Substitutions in a nanobody against a Niveispirillum DUF4878 protein

The starting design is a 115-residue nanobody (VHH) that sits against its target using CDR3 and the neighbouring framework surface, with further contacts from CDR1 and CDR2. The target is a DUF4878 domain-containing protein from Niveispirillum, and the sequence here may be one domain of it. Every structure and every effect on binding described below is a computational prediction, and none has been measured.

Target sequence: MKMTTMGGRMLAAVSLLALAGCGGEPSEGDMRDALQAQIDQANKMAAAYGATGAKTVLEDFKKVGCAKAEGTAAYACTVTVRMKGPMVDASGTTEMRFAKGEDGWVVVQ

Starting design: QLQLVESGGGLVQAGGSMRLSCAASRNIDNNSMGWHRQAPGKQRELVAKIFLSTATYADSVKGRFTISRDNTKNTVYLQMNSLKVEDTAVYYCAALNISTVQYYWGQGTQVTVSS

The predicted pose of the binder on its target:
Amino acid sequence: MKMTTMGGRMLAAVSLLALAGCGGEPSEGDMRDALQAQIDQANKMAAAYGATGAKTVLEDFKKVGCAKAEGTAAYACTVTVRMKGPMVDASGTTEMRFAKGEDGWVVVQ
Amino acid sequence: QLQLVESGGGLVQAGGSMRLSCAASRNIDNNSMGWHRQAPGKQRELVAKIFLSTATYADSVKGRFTISRDNTKNTVYLQMNSLKVEDTAVYYCAALNISTVQYYWGQGTQVTVSS
């Protein structure tokens, strides 16, 4: 039986192979590290603009799940995050996209 | 990329009011929006931020300034009342995309409060 296409939508057509996410999608640690690198870059940029007050800090991160994004090499992942900083003080569930880069996973648009 | 353009700054007497606007070049629904200011010789400081319907203010402006947003117009406002000479600064609009954690900054608009 053949699976139709990647992209986070699955129609059960039968004895299909369930997509095993373990080899292709980012782990929770991969995603946390990618997000932390983005936060570090954002803090560096804010300081360059003269905003030297409190930094954005990642206080909690949990992977809820991922699906391959249609037509891309990225994964669209649902995550629960807690972030605190000068422009954010919130926790909640949101979608973030991750792609494998040369030096590990990165957050992408 | 997201571009932010401030307007509405200028000269105002102490005790007066002024409204700043920040026009975003695209949808801001997924952004925390805020205003920062930088007075001569000082570091840039947060004035107000708003995400969804929750607004937060620096102690120095609480009760005098109000941040609001109109997502259908991709615009953020800062209503400044009871202005003081100490409010004189360049005011910058800022955005933080909560899904990518990218910051965007406007060019700033000068606010000068004369005694």
């Amino acid at each position: 039986m053949k699976m139709t296409t990647m992209g986070g939508r699955m129609l059960a057509a039968v004895s299909l192979l369930a997509l095993a996410g373990c080899g292709g999608e980012p782990s929770e640690g991969d995603m946390r590290d990618a997000l932390q690198a983005q936060i570090d870059q954002a803090n560096k940029m804010a300081a360059a603009y003269g905003a030297t007050g409190a930094k954005t800090v990642l206080e909690d991160f949990k992977k809820v799940g991922c699906a391959k994004a249609e037509g891309t090499a990225a994964y669209a992942c649902t995550v629960t995050v807690r972030m605190k900083g000068p422009m954010v003080d919130a926790s909640g569930t949101t979608e973030m996209r991750f792609a494998k880069g040369e030096d590990g996973w990165v957050v992408v648009q | 990329q997201l571009q932010l353009v401030e307007s509405g700054g200028g000269l105002v007497q102490a005790g007066g009011s002024m409204r700043l606007s920040c026009a975003a070049s695209r949808n801001i629904d997924n952004n925390s929006m805020g205003w920062h200011r930088q007075a001569p010789g000082k570091q840039r400081e947060l004035v107000a931020k708003i995400f969804l319907s929750t607004a937060t203010y620096a102690d120095s402006v609480k009760g005098r300034f109000t941040i609001s947003r109109d997502n259908t117009k991709n615009t953020v406002y800062l209503q400044m009342n009871s202005l003081k000479v100490e409010d004189t600064a360049v005011y910058y609009c800022a955005a933080l995309n909560i899904s990518t954690v990218q910051y965007y900054w406007g060019q700033g608009t000068q606010v000068t409060v004369s005694s």

Numbering is sequential along each chain and follows no antibody scheme. Target M87, in a loop between two strands, is surrounded by binder H36, K49, A94, L96 and Y103, while binder S32 hydrogen bonds to its backbone. In CDR3, V101 rests against the target helix at Q38 and I39, and S99 hydrogen bonds to the backbone of target E95, in a strand. Binder framework residues Q43, R44 and W105 meet target Y49 through T52, where a helix gives way to a loop.

Each mutant is made from, and compared with, the best design so far, called the template. At first this is the starting design.

V101->F is expected to hurt binding. The valine lies against target Q38 and I39, and with phenylalanine in its place the binder cannot be placed reliably. The ring may be too large for the space beside the helix.

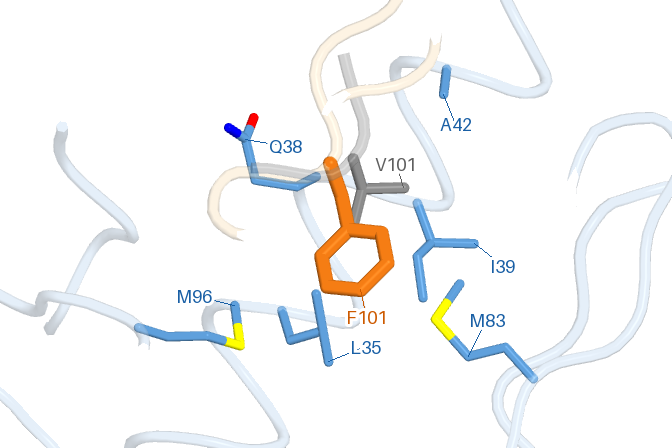
V101->F near target L35, Q38, I39 and M83, with the old side chain gray, the new one orange and target residues blue. Each close-up shows one of several predicted models, with close polar atoms joined by dashes; the text follows the consensus of the predictions, so the two can differ.

S32->T + G34->I gives a far poorer predicted binder. In the template's CDR1, S32 hydrogen bonds to the backbone of target M87, and G34 only grazes that residue. The mutant has no dependable binding geometry. Branched side chains could crowd the target loop, though either substitution might be responsible.

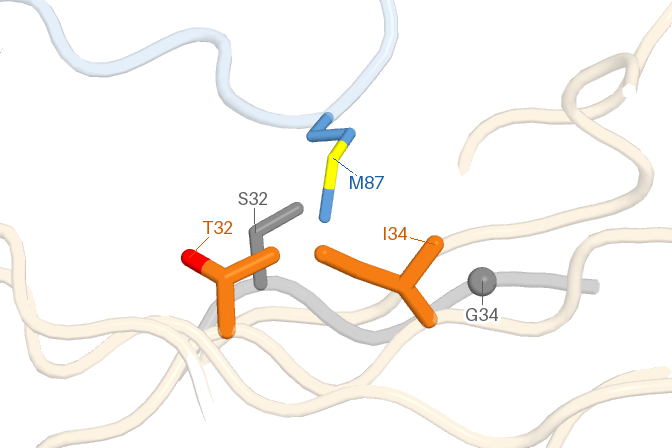
S32->T + G34->I beside target M87.

With I98->E, predicted affinity is much lower. This CDR3 isoleucine only brushes target M83 and M96, so its contacts do little to explain the size of the effect, and the mutant's placement is uncertain. One possibility is that a carboxylate is costly to hold near these nonpolar side chains.

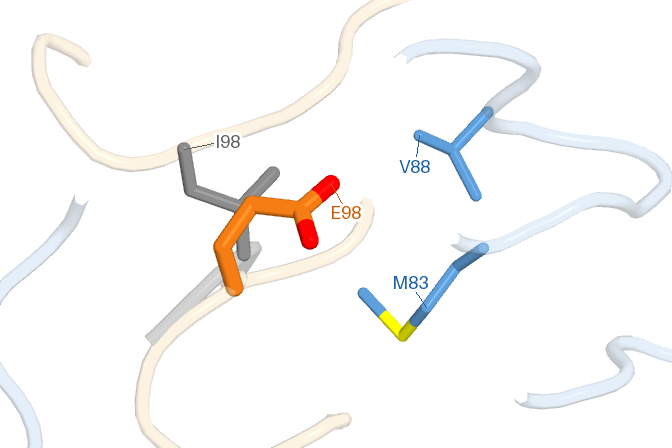
I98->E with target M83 and V88.

T100->Q + V101->W is predicted to be deleterious. Binder T100 makes a backbone hydrogen bond with target Q38 and leans on Q109, while V101 meets the helix. No reliable complex shows what replaces these contacts. The result fits the idea that an aromatic ring crowds position 101, but the glutamine may also contribute.

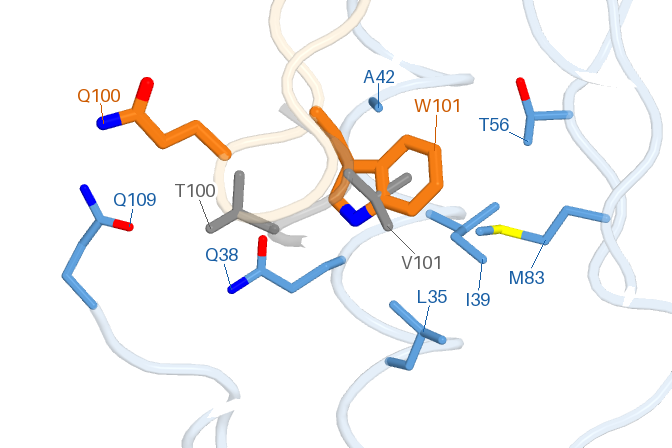
T100->Q + V101->W among target Q38, I39, A42 and Q109.

S99->D + Y103->R is expected to hurt considerably. Binder S99 bonds to the target E95 backbone, and Y103 lies against target A42 and M87 while hydrogen bonding to T56. The mutant's position is unresolved. An aspartate near the acidic E95 and an arginine on a nonpolar patch are both plausible liabilities.

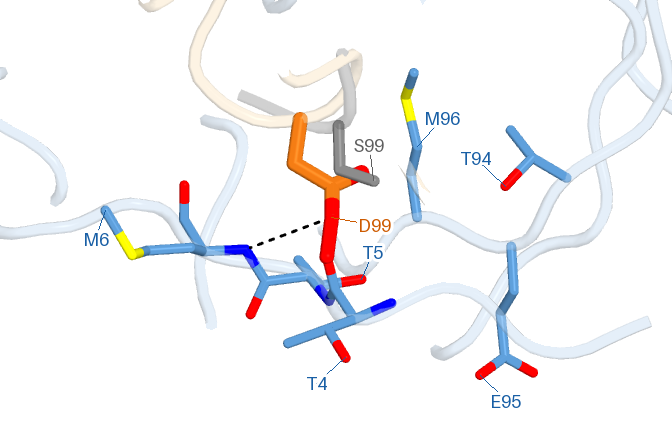
S99->D near target T94, E95 and M96.

S99->N is predicted to be beneficial. Asparagine keeps the hydrogen bond to the target E95 backbone and adds one to T94, which suggests that its longer, amide-tipped side chain suits this strand better than serine does. Nearby, binder T100 gains contact with target V107, and V101 with target L35 and M83. Binder A94 eases away from M87, and T100 gives up its backbone bond with Q38. This mutant becomes the template.

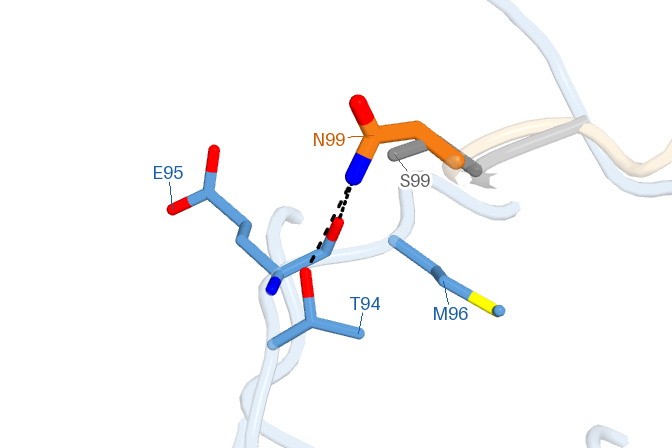
S99->N alongside target T94, E95 and M96.

Y103->E lowers predicted affinity. The tyrosine touches target A42 and M87, whereas glutamate keeps only M87. The binder shifts, bringing S32 onto target V88 and K49 onto V88 and D89. In exchange, binder H36 leaves M87, and Q43 and R44 lose their hydrogen bonds to target T52 and Y49. A negative charge may be unwelcome on this largely nonpolar surface.

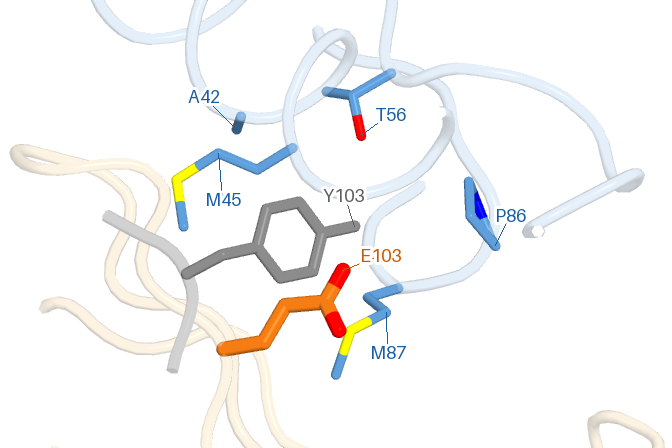
Y103->E with target A42, T56, P86 and M87.

V101->T makes a much poorer predicted binder. In the current template the valine nestles among target L35, I39 and M83 and makes a backbone hydrogen bond with Q38. The mutant yields no trustworthy arrangement. Threonine has nearly the shape of valine, so the likely cost is a hydroxyl group in hydrophobic surroundings.

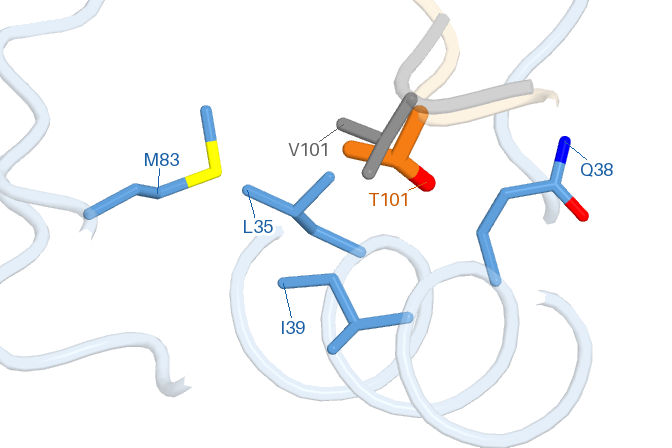
V101->T among target L35, Q38, I39 and M83.

L96->I + V101->A is expected to hurt. Isoleucine at binder position 96 contacts target M87 and V88, just as leucine does. Alanine at 101 only skims the patch around target L35, I39 and M83 where valine sits snugly. That lost packing could explain the result, as could the different branching of isoleucine.

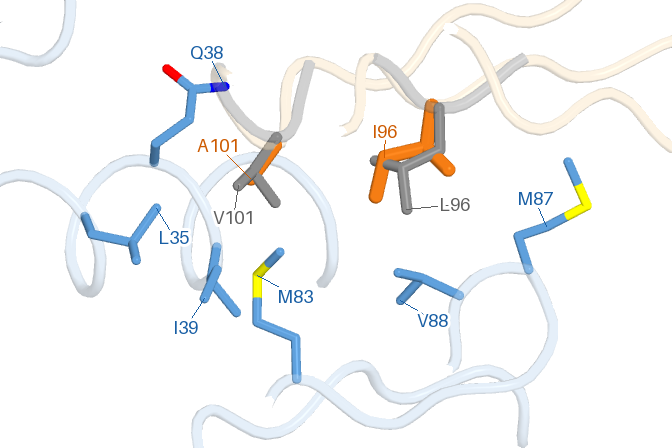
L96->I + V101->A near target L35, I39, M83, M87 and V88.

A95->P is predicted to be strongly deleterious. Binder A95, at the base of CDR3, has only glancing contact with target M87, and the mutant cannot be positioned with confidence. Proline restricts the backbone and removes an amide hydrogen, so it may distort the way CDR3 is presented.

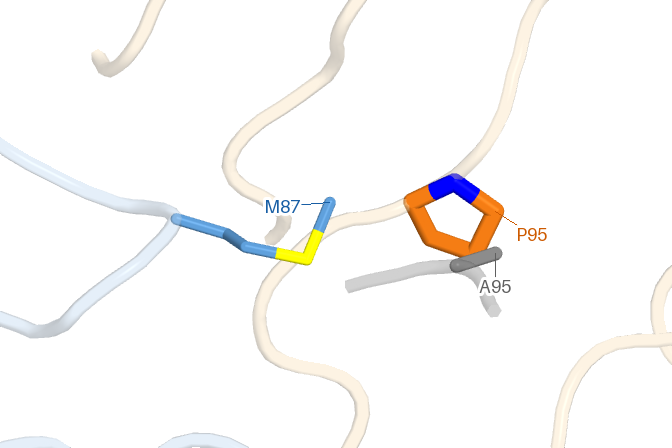
A95->P beside target M87.

Predicted affinity is far lower for L96->I + V101->I. Binder L96 normally lies on target M87 and V88, and V101 on L35, I39 and M83, but the new contacts cannot be established. This mutant differs from the earlier L96->I pair only at 101 and fares worse, suggesting that, at least alongside I96, extra bulk there is harder to accept than a gap.

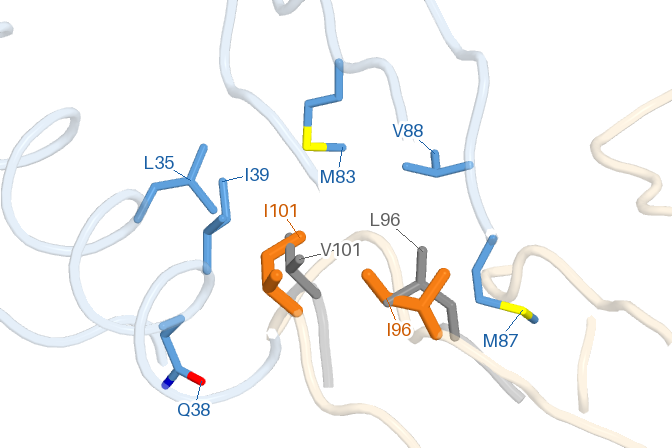
L96->I + V101->I with target L35, I39, M83, M87 and V88.

L96->F + V101->A is a far better predicted binder. Phenylalanine retains target M87 and V88 and also reaches M83, while alanine again makes only light contact around the helix. The sole difference from L96->I + V101->A is position 96, so with alanine at 101, the ring is clearly preferred to isoleucine. It probably covers the hydrophobic surface more fully, and aromatic rings often pair well with methionine. Whether the alanine helps by making room is untested. Both substitutions join N99 in the template.

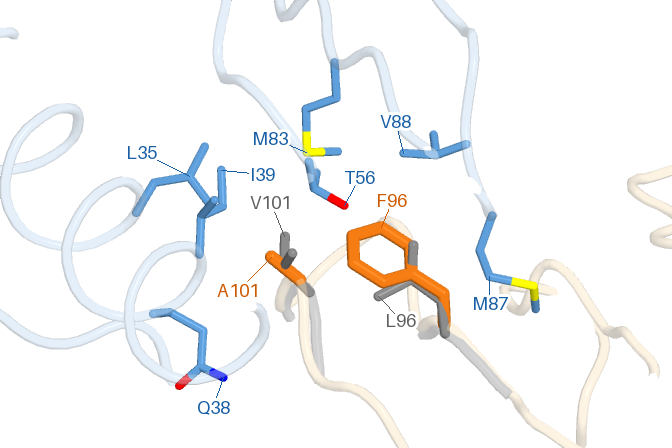
L96->F + V101->A among target L35, I39, M83, M87 and V88.

N99->T + A101->M is expected to hurt greatly. Threonine trades the bonds to target T94 and E95 for contact with M96 and V107 and a hydrogen bond to Q109. Methionine lies against target Q38, I39, A42 and T56. The binder moves, so that its N30 now bonds to T94 and E95 while its R44 loses hold of target Y49 and G50. The longer side chain at 101 may push the binder out of position, although the threonine could share the blame.

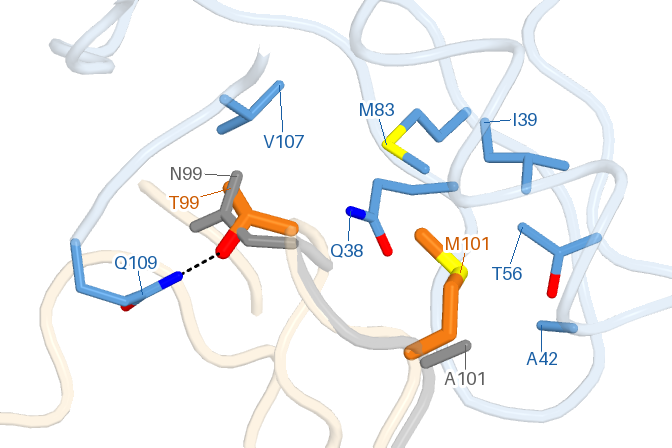
N99->T + A101->M near target Q38, I39, V107 and Q109, with the old binder laid onto the new pose.

With F96->L + N99->Q, predicted affinity is much lower. Leucine still touches target M87 and V88 but falls short of M83. Glutamine, one methylene longer than asparagine, keeps the bond to the target E95 backbone and misses T94. Each substitution removes a contact that came with an earlier improvement, and their shares of the loss cannot be separated.

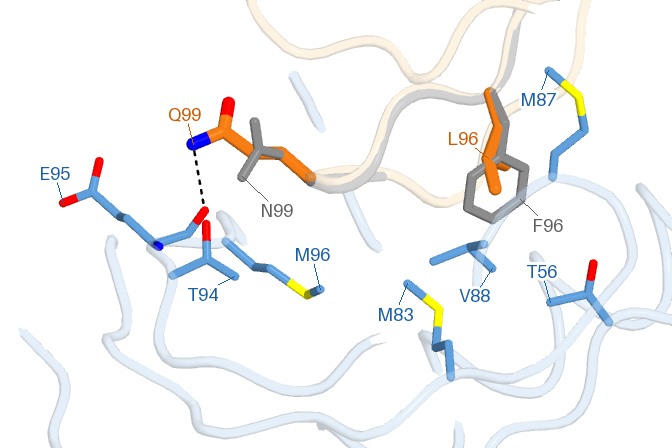
F96->L + N99->Q with target M83, M87, V88, T94 and E95.

K49->L + Y103->V is predicted to be highly deleterious. In CDR2, K49 hydrogen bonds to the target P86 backbone and rests on M87. Leucine touches M87 and V88, but its side chain cannot form that bond. Valine at 103 keeps target M87 and loses A42. The binder slides toward target V88 and A90, separating its H36 from M87 and its R44 from Y49. The lysine may help hold the original orientation, though it is not changed alone here.

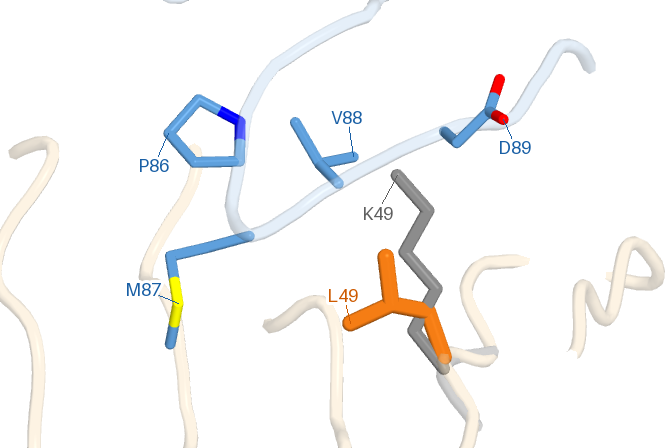
K49->L near target P86, M87, V88 and D89, with the old binder superimposed on the new pose.

F96->H + Y103->V produces a far poorer predicted binder. Both template rings border target M87, with F96 extending to M83 and V88 and Y103 to A42. No credible complex emerges for the mutant. Histidine is smaller and more polar than phenylalanine and may suit the methionines badly, but the valine is also a possible cause.

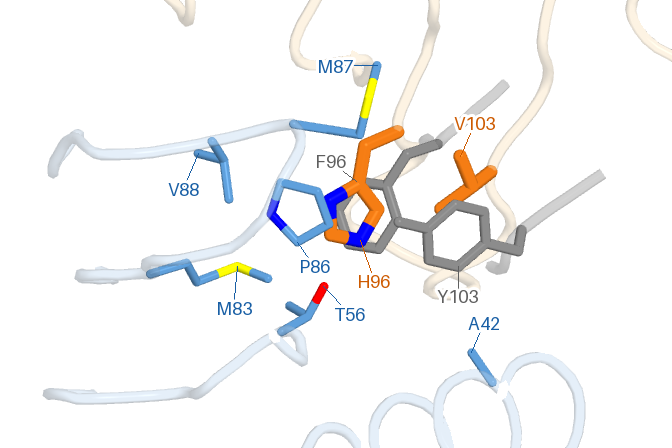
F96->H + Y103->V around target A42, M83, M87 and V88.

A95->D is expected to hurt severely. Old and new side chains alike hardly reach target M87. Elsewhere, binder F96 loses target M83, while A101 gains a backbone hydrogen bond with Q38. The effect therefore seems indirect, with a charged residue at the base of CDR3 perhaps disturbing the adjacent phenylalanine.

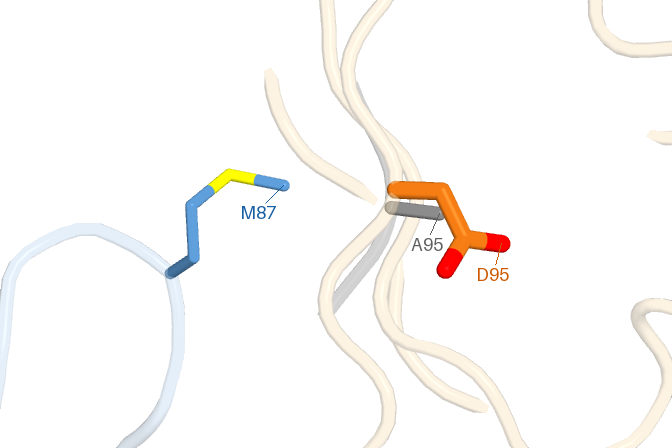
A95->D next to target M87.

Y103->A is predicted to be roughly neutral. Alanine keeps target M87 and loses A42. Binder H36 and K49 come away from M87, and K49 loses its bond to P86, but binder S32, F51 and I98 gain contact with target V88, A90 and M83, respectively. These changes may offset each other. The ring thus appears dispensable, which hints that the earlier glutamate's cost comes more from its charge than from losing A42. The template keeps Y103.

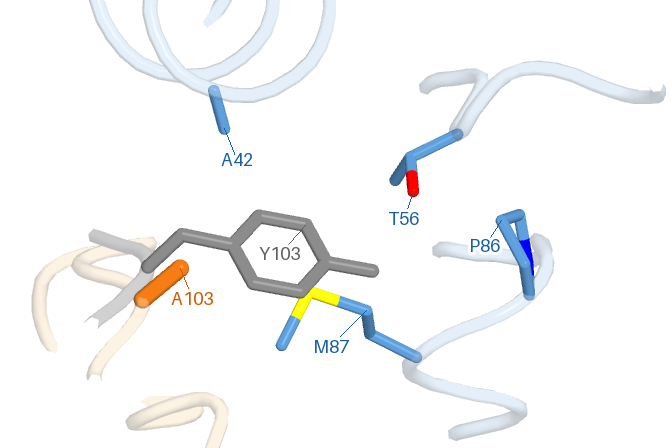
Y103->A with target A42, T56, P86 and M87.

A94->N gives much lower predicted affinity. Alanine at this CDR3 position makes only marginal contact with target M87, while asparagine presses against it. Added contact does not by itself explain the loss, though a polar amide may be poorly accommodated against the methionine.

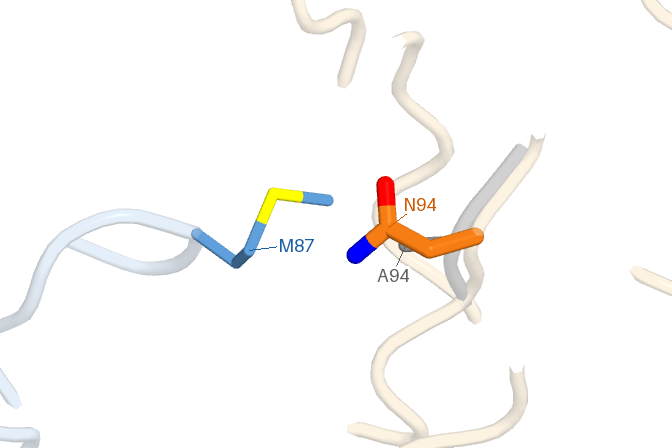
A94->N beside target M87.

The best design overall carries L96->F + S99->N + V101->A. It is a far better predicted binder than the starting design, and its interface is modelled with confidence.

Final design: QLQLVESGGGLVQAGGSMRLSCAASRNIDNNSMGWHRQAPGKQRELVAKIFLSTATYADSVKGRFTISRDNTKNTVYLQMNSLKVEDTAVYYCAAFNINTAQYYWGQGTQVTVSS

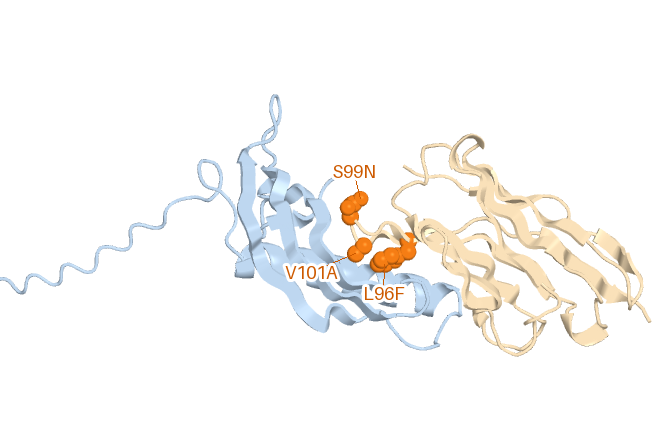
The whole final complex, with the target pale blue, the binder pale orange and the side chains that differ from the start as orange spheres.

The predictions favor a binder that surrounds target M87 and extends hydrophobic contact to M83 and V88. Phenylalanine at binder position 96, paired with alanine at 101, does this best among the combinations tried. At 99 they favor asparagine, which hydrogen bonds to both target T94 and the E95 backbone. The best design also retains binder S32, H36 and K49 around the M87 loop, T100 against target V107 and Q109, and Q43, R44 and W105 along target Y49 through T52, although these are not tested individually. Position 103 accepts tyrosine or alanine.

The predictions disfavor an aromatic or polar side chain at binder position 101, acidic residues at 95, 98 and 103, proline at 95 and asparagine at 94. The alanines at 94 and 95 and the isoleucine at 98 are best kept despite their slight contact with the target. New contacts also deserve caution when they come with a shift that pulls binder R44 away from target Y49, since the mutants that show this shift are all poorer predicted binders.